# Nanobody against a bacterial SCP2 domain-containing protein: mutation notes

The target is an SCP2 domain-containing protein from Bacteria, and the binder is a nanobody. Residue numbers simply count along each chain as shown.

Target sequence: MSTPEQIFTEMNDRITKEKASKINSTYLFDIGGDGGGKWFADLTRAEGPYIEKKDAEAKCTITVPKAEDWVAIASGKLNATSAFMQGKIKVKGDMSLAMKLQSLLS

Starting nanobody sequence: QVQLQESGGGLEQAGDSLRLSCAASGLTSSTYSMGWFRQAPGKEREFVAYISRTGRLTYYTNSVKGRFTISRDNAKNTVYLQMNSLKPEDTAVYYCARRERLGDPDDQELYGYWGQGTQVTVSS

The predicted pose of the binder on its target:
């Protein structure tokens, strides 16, 4: 079973320079529960790694109180828009970046 | 359209080695995380090995750890499974698969494209 750290490690491997340049912004992922923590994604970098486990100010903060919800969202078993509508994720900051979350995960 | 073609299967004796190849072709030039699965007669298809897009991350099912090695050559769009110290229980059709979604390496639902398989038979 995947943990948040394993998901972010795979995510980091998956992000290409093309995808990063298209988004060209920053996210903070604040994952609660067992295996949670904060991961900062800086897609303004010219090259990877784009994601580090650390707290930092970001244009868009995505908070997921339950680690299992994050794993389901990241794997596509729970649609990110549906998770937002169900209150399973909370967004602070630039909402247009939040709407790009599904694209980032694909 | 993405196509995966396995090769390198055959009949081997216990203790021998064999290398499987999985060549990816299609309209995309992107590299993807890949997995090897196998299906023995009368059994469900099971996970064997996973390799990430860059090759930096690998995972193996317990029964093959230390004997099998997954690797890749991204210039050739090819993934390999080096199978050493073969055992009769390794007899199966081996499939490569392309990872489409993040998550558990052994979750078959996260793989969207599958090869047609190559038979590996290990006699005692």
């Amino acid at each position: 079973m995947s943990t948040p750290e394993q998901i972010f490690t795979e995510m980091n491997d998956r992000i290409t320079k093309e995808k990063a340049s298209k988004i060209n912004s920053t996210y903070l992922f604040d994952i609660g529960g067992d295996g949670g923590g904060k991961w900062f994604a800086d897609l303004t970098r010219a090259e990877g790694p784009y994601i580090e486990k650390k707290d930092a100010e970001a244009k868009c903060t995505i908070t997921v109180p339950k680690a299992e919800d994050w794993v389901a969202i990241a794997s596509g078993k729970l649609n990110a828009t549906s998770a937002f509508m169900q209150g399973k994720i909370k967004v602070k900051g630039d909402m247009s970046l939040a709407m790009k979350l599904q694209s980032l995960l694909s | 359209q993405v196509q995966l073609q396995e090769s390198g299967g055959g009949l081997e004796q216990a203790g021998d080695s064999l290398r499987l190849s999985c060549a990816a072709s299609g309209l995309t030039s992107s590299t993807y995380s890949m997995g090897w699965f196998r299906q023995a007669p009368g059994k469900e298809r099971e996970f064997v090995a996973y390799i990430s897009r860059t090759g930096r991350l690998t995972y193996y099912t317990n029964s093959v750890k230390g004997r099998f090695t997954i690797s890749r050559d991204n210039a050739k769009n090819t993934v390999y499974l080096q199978m050493n110290s073969l055992k009769p229980e390794d007899t199966a059709v081996y499939y490569c698969a392309r990872r489409e979604r993040l998550g558990d390496p052994d979750d078959q639902e996260l793989y969207g494209y599958w090869g047609q398989g190559t038979q590996v038979t290990v006699s005692s």

The structures are models, and every effect on binding reported here comes from a computed interface score, not from an experiment.

## T54S, E100L and R101L

This design combines T54S in CDR2 with E100L and R101L in CDR3. It is a large predicted loss, and the working design stays as the starting nanobody. Before the change, the binder's T54 hydrogen-bonds to the target's D13 and packs against it, E100 makes a backbone hydrogen bond to the target's R14, and R101 lies against S75 in a target loop. The mutated complex has no reliable modelled pose, so the new contacts can't be read. The two leucines replace charged side chains with greasy ones beside a polar stretch of the target, which may be part of the problem. The three mutations come together, so none can be singled out.

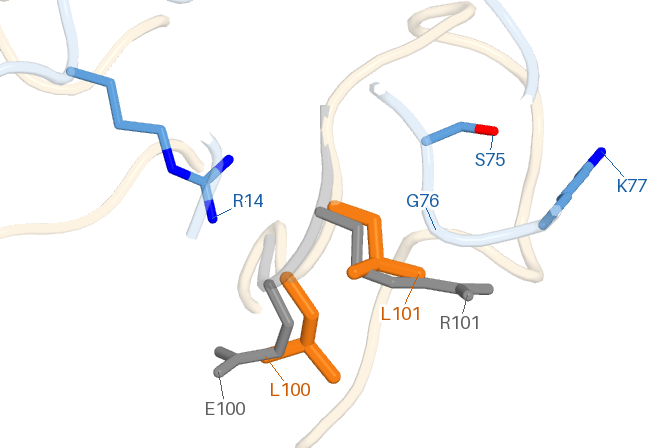
Close-up of R101L and E100L, with the old side chains in gray, the new ones in orange and the target's R14, S75, G76 and K77 in blue. Here and below, any dashes link polar atoms that lie close in one sampled model; the description keeps to bonds found in a majority of the models.

## D104E

D104E, a single mutation in CDR3, is disfavored by the calculation, by a plain margin, and the working design keeps D104. That aspartate sits by the start of the target chain. Its backbone hydrogen-bonds to the target's S2, its side chain bonds to both the side chain and the backbone of S2, and it also packs on M1. E104 keeps all of this and adds a hydrogen bond to the backbone of M1 and some packing on S2. The contact list therefore grows while the prediction gets worse. Glutamate has the same charge but is longer, so the likeliest reading is that the shorter acid fits this spot better.

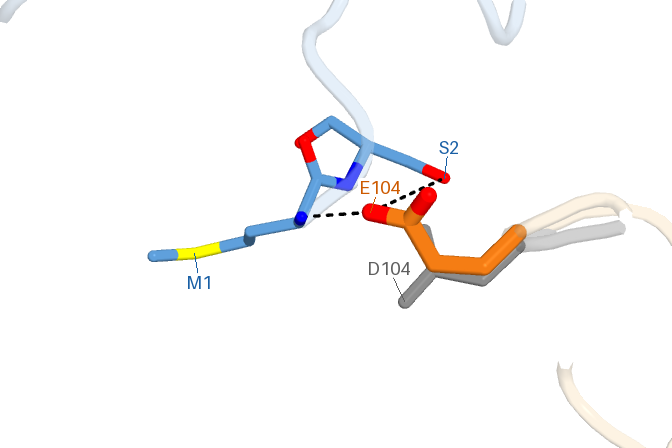
Close-up of D104E beside the target's M1 and S2.

## T54R

With T54R alone, predicted affinity is far lower, and T54 stays in the working design. The threonine sits in CDR2 against the target's helical D13, with both a hydrogen bond and packing. An arginine there should in principle like an acidic neighbor, yet the model no longer settles on a dependable pose. Since the charge is suitable, the size of the side chain is the more probable obstacle: there may be too little room for it between the CDR2 loop and the helix.

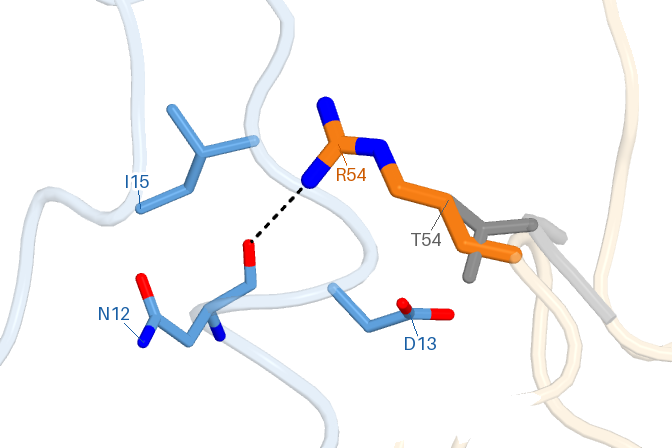
Close-up of T54R, with the target's N12, D13 and I15.

## S52R, T54N and L110Y

This design changes two CDR2 residues, S52R and T54N, and one in CDR3, L110Y. It is computed to be strongly unfavorable and is not carried forward. In the working design, S52 and T54 both hydrogen-bond to the target's D13, while L110 only brushes S75 and K77. No trustworthy pose comes out of the modelling, so the fate of those bonds is unknown. Two of the three mutations enlarge the side chain considerably, and crowding is a reasonable suspicion, but the design doesn't show which mutation does the damage.

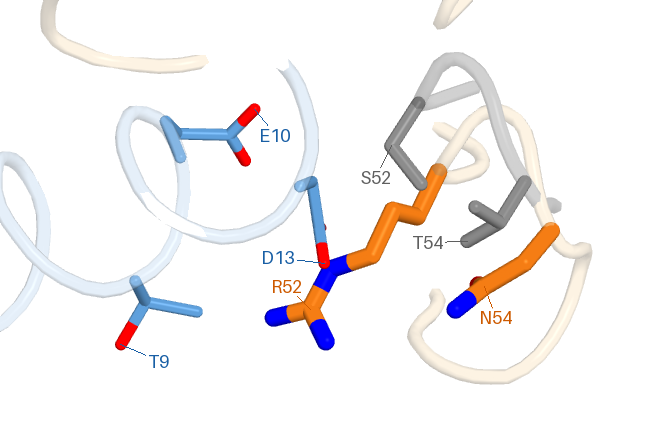
Close-up of S52R and T54N, with the target's T9, E10 and D13.

## L102F

L102F is a single mutation in CDR3, and the modelled interaction gets much weaker. The working design keeps L102, which has the broadest packing of any binder residue: it lies against E10, M11, R14, A74 and L105 of the target. Phenylalanine is also hydrophobic, so greasiness is not what is lost. The ring is bulkier and more rigid than leucine's side chain, and may not suit the space between these residues. The model gives no confident placement for it, so that remains a guess.

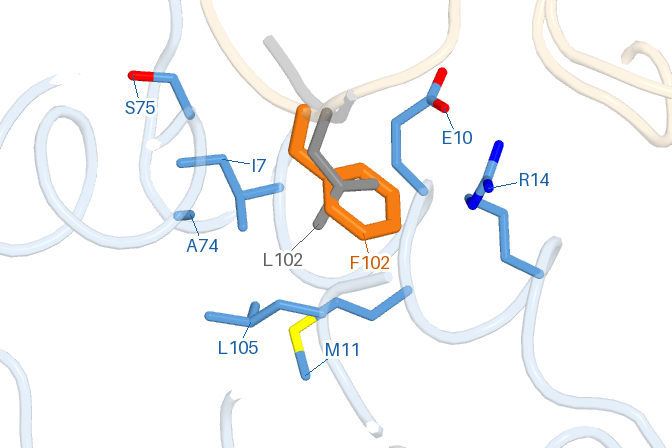
Close-up of L102F among the target's I7, E10, M11, R14, A74, S75 and L105.

## Y32R, R56T and L57I

Here Y32R in CDR1 joins R56T and L57I in CDR2. The calculation favors the combination by a plain margin, and all three mutations enter the working design. Y32 has no lasting contact with the target, whereas R32 packs on the target's R14, even though the two positive charges should repel. R56 only grazes T9 and D13, and its replacement T56 still grazes D13. At position 57, isoleucine packs on the target's T9 just as leucine did. Nothing in these contacts clearly accounts for the gain, and the mutations are not separated, so the credit belongs to the set.

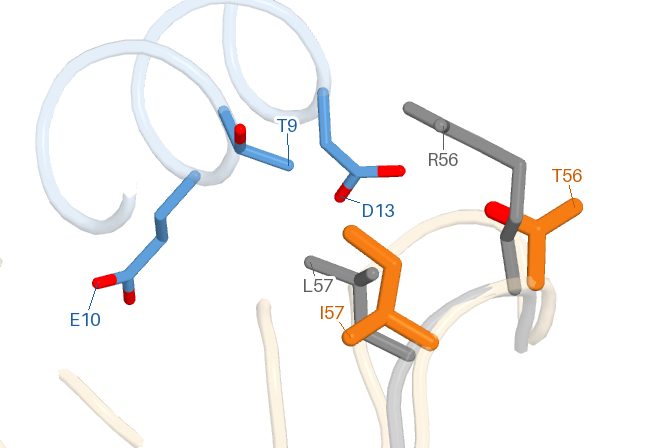
Close-up of L57I and R56T, with the target's T9, E10 and D13.

## T54N

T54N, now on its own, brings a large predicted loss, and the working design retains T54. In the current model, T54 makes a backbone hydrogen bond to the target's D13, a side-chain hydrogen bond to the same residue, and packing against it. N54 keeps both hydrogen bonds but loses the packing. Elsewhere, the backbone of the binder's G103 picks up a hydrogen bond to S2, which evidently doesn't compensate. Threonine carries a methyl group that the more polar asparagine lacks, and the lost packing suggests that this small greasy patch matters against D13.

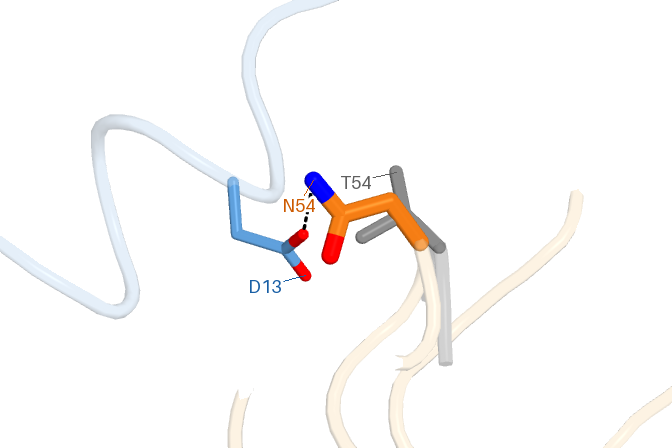
Close-up of T54N at the target's D13.

## T31I

T31I, in CDR1, leaves the prediction about where it was, so it is not adopted. Neither threonine nor isoleucine makes a steady contact with the target at this position. The one recorded difference is remote: the binder's L102 now also packs on the target's I7. A side chain that doesn't reach the target has little direct means of changing the interface, which fits the flat result.

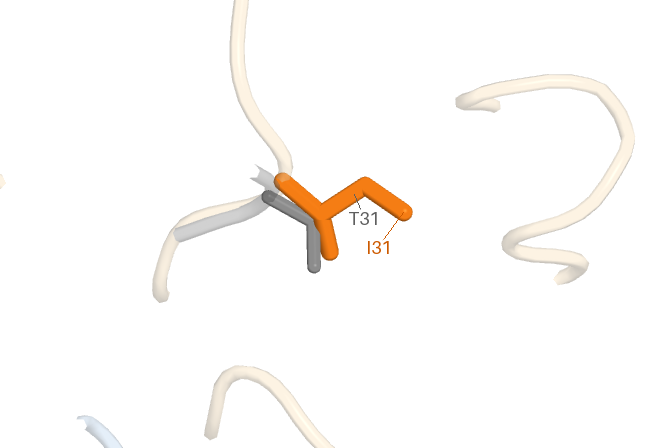
Close-up of T31I, where no target residue is close enough to be drawn.

## T58I

T58I lies at the CDR2 end of the binder and is a predicted gain of plain size. I58 joins the working design. As with T31, neither the old nor the new side chain has a steady contact with the target, and no other contact is recorded as changing. The contacts don't explain the improvement. An indirect effect, such as a better-packed CDR2, is possible, but nothing here demonstrates it.

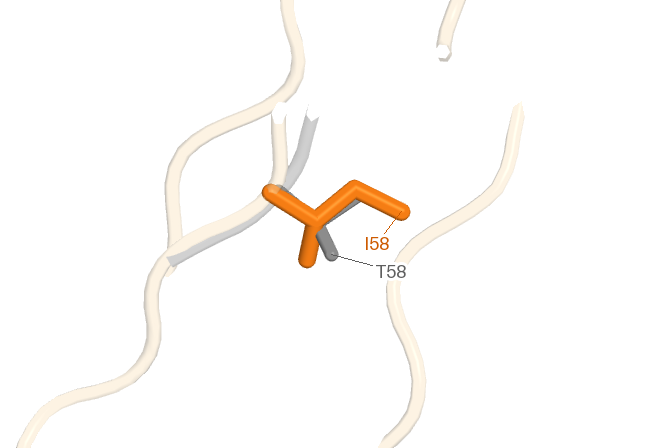
Close-up of T58I, where no target residue is close enough to be drawn.

## R53K, Y59Q and L102F

This design pairs two CDR2 mutations, R53K and Y59Q, with L102F in CDR3. Predicted affinity is far lower, and none of the three is kept. R53 is a busy residue: its backbone hydrogen-bonds to the target's D13, its side chain bonds to the backbones of D13 and I15, and it packs on D13 and R14. K53 retains only a side-chain bond to the D13 backbone and packing on D13. Position 59 merely skims Q6 either way. F102 keeps the contacts of L102 and adds L105, so this time its own packing looks intact.

Around them, the binder's S52 loses its hydrogen bond to D13, T54 loses its backbone bond to D13, and G103 swaps its backbone bond to E10 for one to S2. Lysine keeps the positive charge but has fewer hydrogen-bonding groups than arginine, which may explain part of the loss.

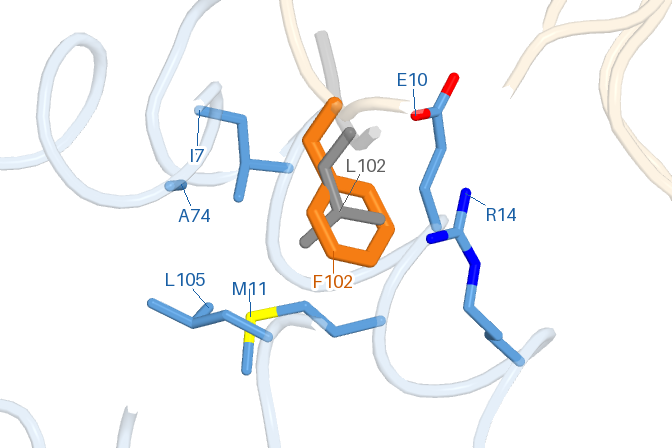
Close-up of L102F, with the target's I7, E10, M11, R14, A74 and L105.

## R32N, R101L and L110F

R32N in CDR1 comes with R101L and L110F in CDR3, and the set is strongly disfavored by the calculation. The working design stays as it is. R32 packs on the target's R14 despite the matching charges, while N32 hardly meets it. R101 uses its side chain to hydrogen-bond to the backbone of the target's S75; L101 can't, and only skims R14, S75 and G76. F110 does gain packing, on S75 and K77. The backbone of L102 also gains a bond to the backbone of S75, but G103 loses its backbone bond to E10. Swapping a polar side chain for a greasy one at 101 plausibly costs something, though the bundle doesn't isolate it.

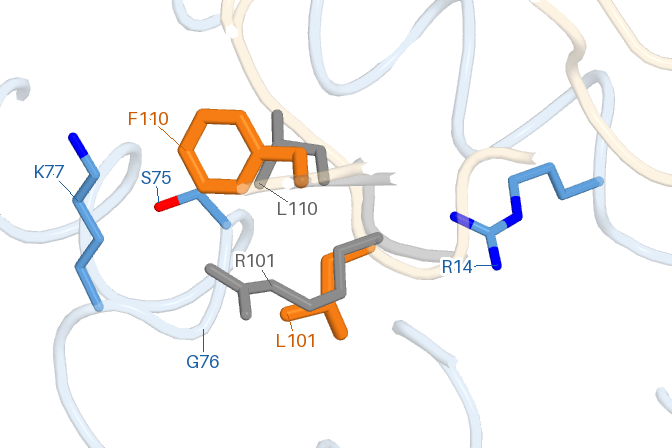
Close-up of R101L and L110F, with the target's R14, S75, G76 and K77.

## S52E, R53Y and Y59G

All three of these mutations, S52E, R53Y and Y59G, are in CDR2. Together they are a plain predicted loss, and the working design is unchanged. S52 hydrogen-bonds to the target's D13, but E52 brings a negative charge close to that negative residue and packs on T9 instead. Y53 keeps packing on D13 but gives up R53's hydrogen bonds, and G59 loses the light touch on Q6. T54, though not mutated, loses all its contacts with D13. New contacts appear from the binder's T31 to D13, S33 to E10 and I57 to Q6. Repulsion between E52 and D13 is a likely contributor, but it can't be separated from the other changes.

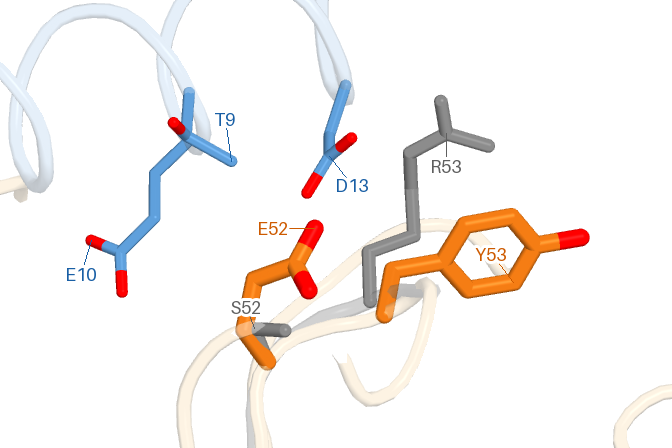
Close-up of R53Y and S52E near the target's T9, E10 and D13, with the old binder laid onto the new pose.

## Y50K, T56Y and D104H

Y50K and T56Y in CDR2 are tested with D104H in CDR3. The modelled interaction gets far weaker, and the three are dropped. Y50 hydrogen-bonds to the target's E10, and K50 replaces this with a salt bridge, a sensible pairing on paper. Y56 loses the hydrogen bond that T56 makes to D13. H104 still packs on M1, bonds to its backbone, and keeps the backbone bond to S2, but loses the side-chain bonds to S2. S52 and G103 also lose their bonds to D13 and E10. One added salt bridge evidently doesn't offset the rest, and no single mutation can be blamed.

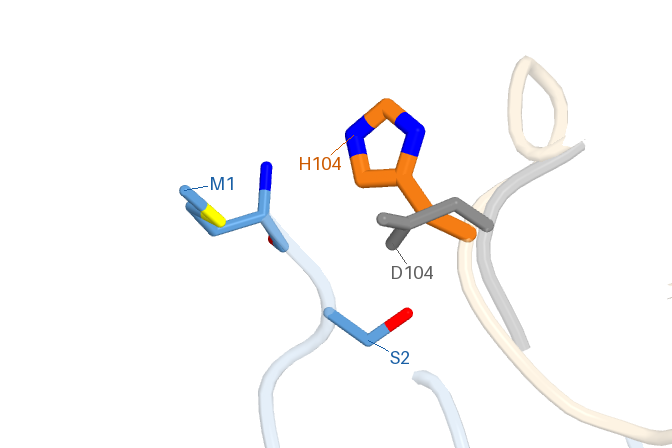
Close-up of D104H beside the target's M1 and S2.

## R99K

R99K, a single CDR3 mutation, is computed to be favorable by a plain margin, and K99 enters the working design. Arginine and lysine both form a salt bridge with the target's helical E10, so the key charge pairing survives. The binder's Y50 loses its hydrogen bond to E10, which on its own would suggest a loss. The contacts therefore don't account for the gain. Perhaps the slimmer lysine sits more comfortably beside E10.

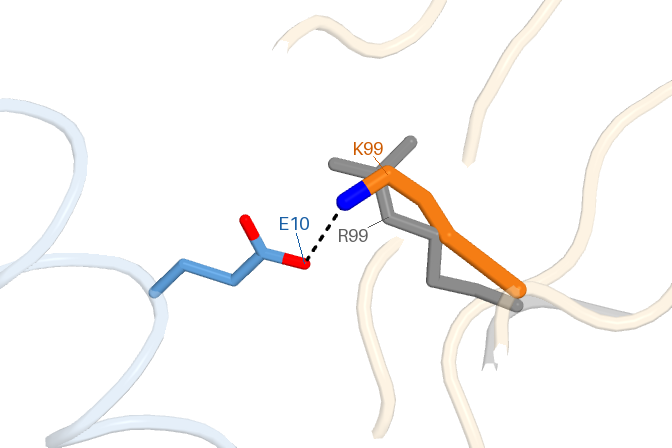
Close-up of R99K at the target's E10.

## S33Y

S33Y, in CDR1, is a large predicted loss, so S33 remains. The serine only grazes the target's E10 and D13. Y33 packs on both and hydrogen-bonds to D13, and other contacts appear too: a salt bridge from the binder's R53 to D13, a bond from Y59 to Q6, and a backbone bond from K99 to R14. In exchange, S52 loses its bond to D13, and R53 loses both its backbone bond to D13 and its side-chain bond to the D13 backbone. The bulky ring probably displaces the CDR2 contacts around D13, and the new ones don't make up for it.

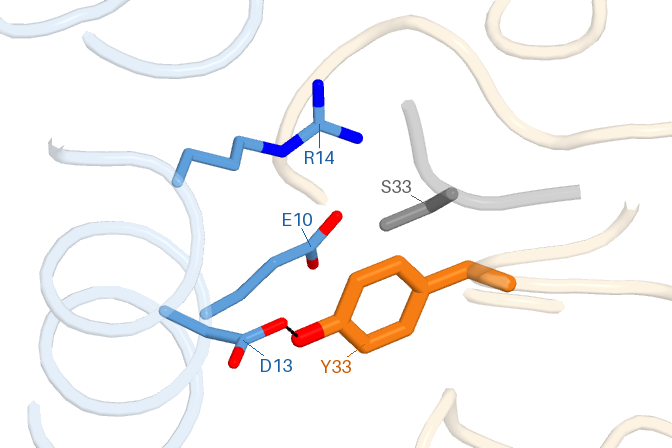
Close-up of S33Y, with the target's E10, D13 and R14.

## T56I, Y59H and G103I

T56I and Y59H in CDR2 are combined with G103I in CDR3, and predicted affinity is much lower. The working design doesn't change. Positions 56 and 59 only skim D13 and Q6, before and after. I103 keeps the backbone bond to E10 and adds packing on the target's S2, I7 and S75. Nearby, however, K99 loses its salt bridge with E10, and D104 loses its packing on M1 and its side-chain bond to the S2 backbone, while gaining a salt bridge with K77. Y50 and I57 gain contacts with E10. Going from no side chain to a branched one at 103 may push its neighbors aside, though the design doesn't test this alone.

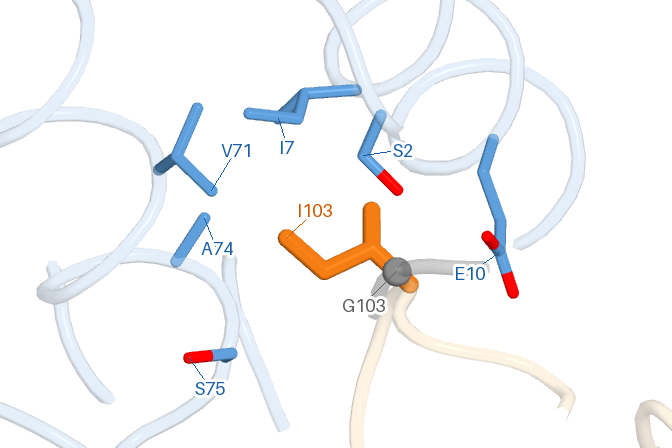
Close-up of G103I, with the target's S2, I7, E10, V71, A74 and S75.

## S33N

S33N returns to CDR1 with a smaller change, and the prediction barely moves. The working design keeps S33. Where serine only grazes E10 and D13, N33 hydrogen-bonds to the target's E10 and packs on R14. These extra contacts bring no computed benefit. Asparagine is polar and modest in size, which may be why it is tolerated here.

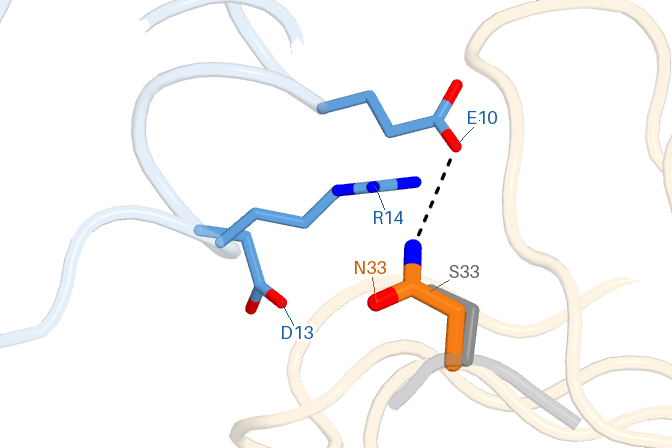
Close-up of S33N, with the target's E10, D13 and R14.

## Y50F, S52N and R53L

This design places Y50F, S52N and R53L together in CDR2. It is computed to be unfavorable by a plain margin and is not adopted. F50 grazes E10 much as Y50 does, and N52 keeps the hydrogen bond to the target's D13. L53 keeps its backbone bond to D13 and some packing there, but loses the side-chain bonds to the backbones of D13 and I15 and the packing on R14. T54 again loses all its contacts with D13. S33, I57 and G103 gain contacts with E10, Q6 and S2. Leucine can't replace arginine's side-chain hydrogen bonds, which may be part of the cost.

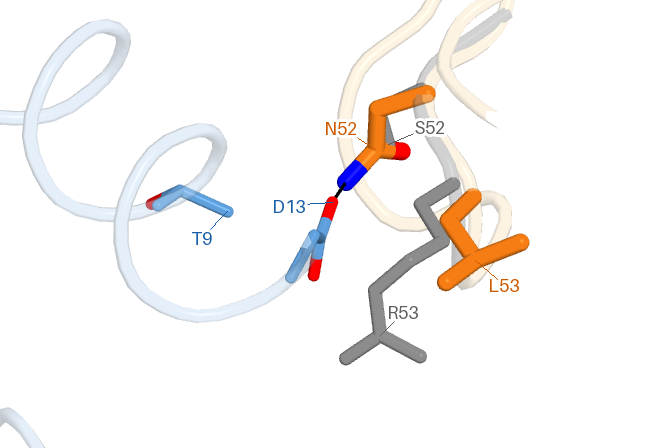
Close-up of R53L and S52N near the target's T9 and D13, with the old binder laid onto the new pose.

## The best design

The best design is the working design that includes R99K. It carries Y32R, R56T, L57I, T58I and R99K, and its predicted affinity is far higher than that of the starting nanobody.

Best nanobody sequence: QVQLQESGGGLEQAGDSLRLSCAASGLTSSTRSMGWFRQAPGKEREFVAYISRTGTIIYYTNSVKGRFTISRDNAKNTVYLQMNSLKPEDTAVYYCARKERLGDPDDQELYGYWGQGTQVTVSS

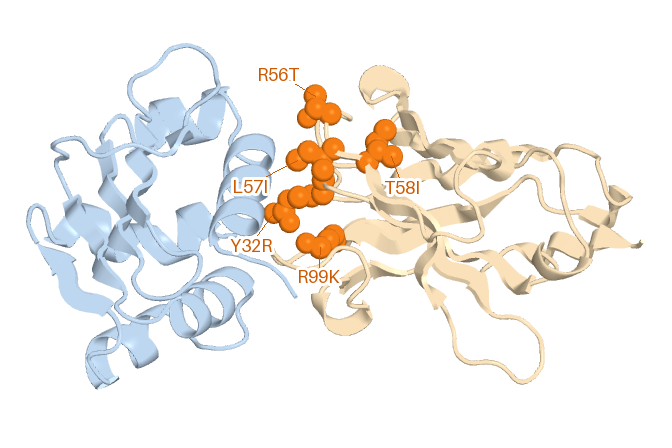
The whole final complex, with the target in pale blue, the binder in pale orange and the side chains that differ from the start as orange spheres.

## What this target wants from a binder

The predictions favor a binder that reads the target's acidic helix, E10 and D13, with small polar and positively charged residues. T54 is the clearest case: arginine or asparagine alone is a large predicted loss, and serine fares no better in a bundle, so a compact threonine looks best. S52 and R53 also serve D13. Every replacement tried there loses, but always in company, so keeping serine and arginine is sensible rather than proven. At 99, a positive charge facing E10 is needed, and lysine is preferred to arginine.

In CDR3, position 102 wants leucine, since phenylalanine alone costs a lot. Position 104 wants aspartate at S2, as the longer glutamate is worse alone and histidine loses within a group. Leucine at 101 and isoleucine at 103 appear only in losing combinations, which is a reason for caution. D107 forms a salt bridge with the target's K77, but no replacement is tested.

Position 33 accepts serine or asparagine but not tyrosine. Isoleucine at 58 helps without touching the target, and the gain from R32, T56 and I57 is known only for the three together. The broader lesson is that added contacts are a poor guide by themselves: several losing designs gain some. The predictions favor protecting the contacts around D13, E10 and S2, and avoiding bulk that could disturb them.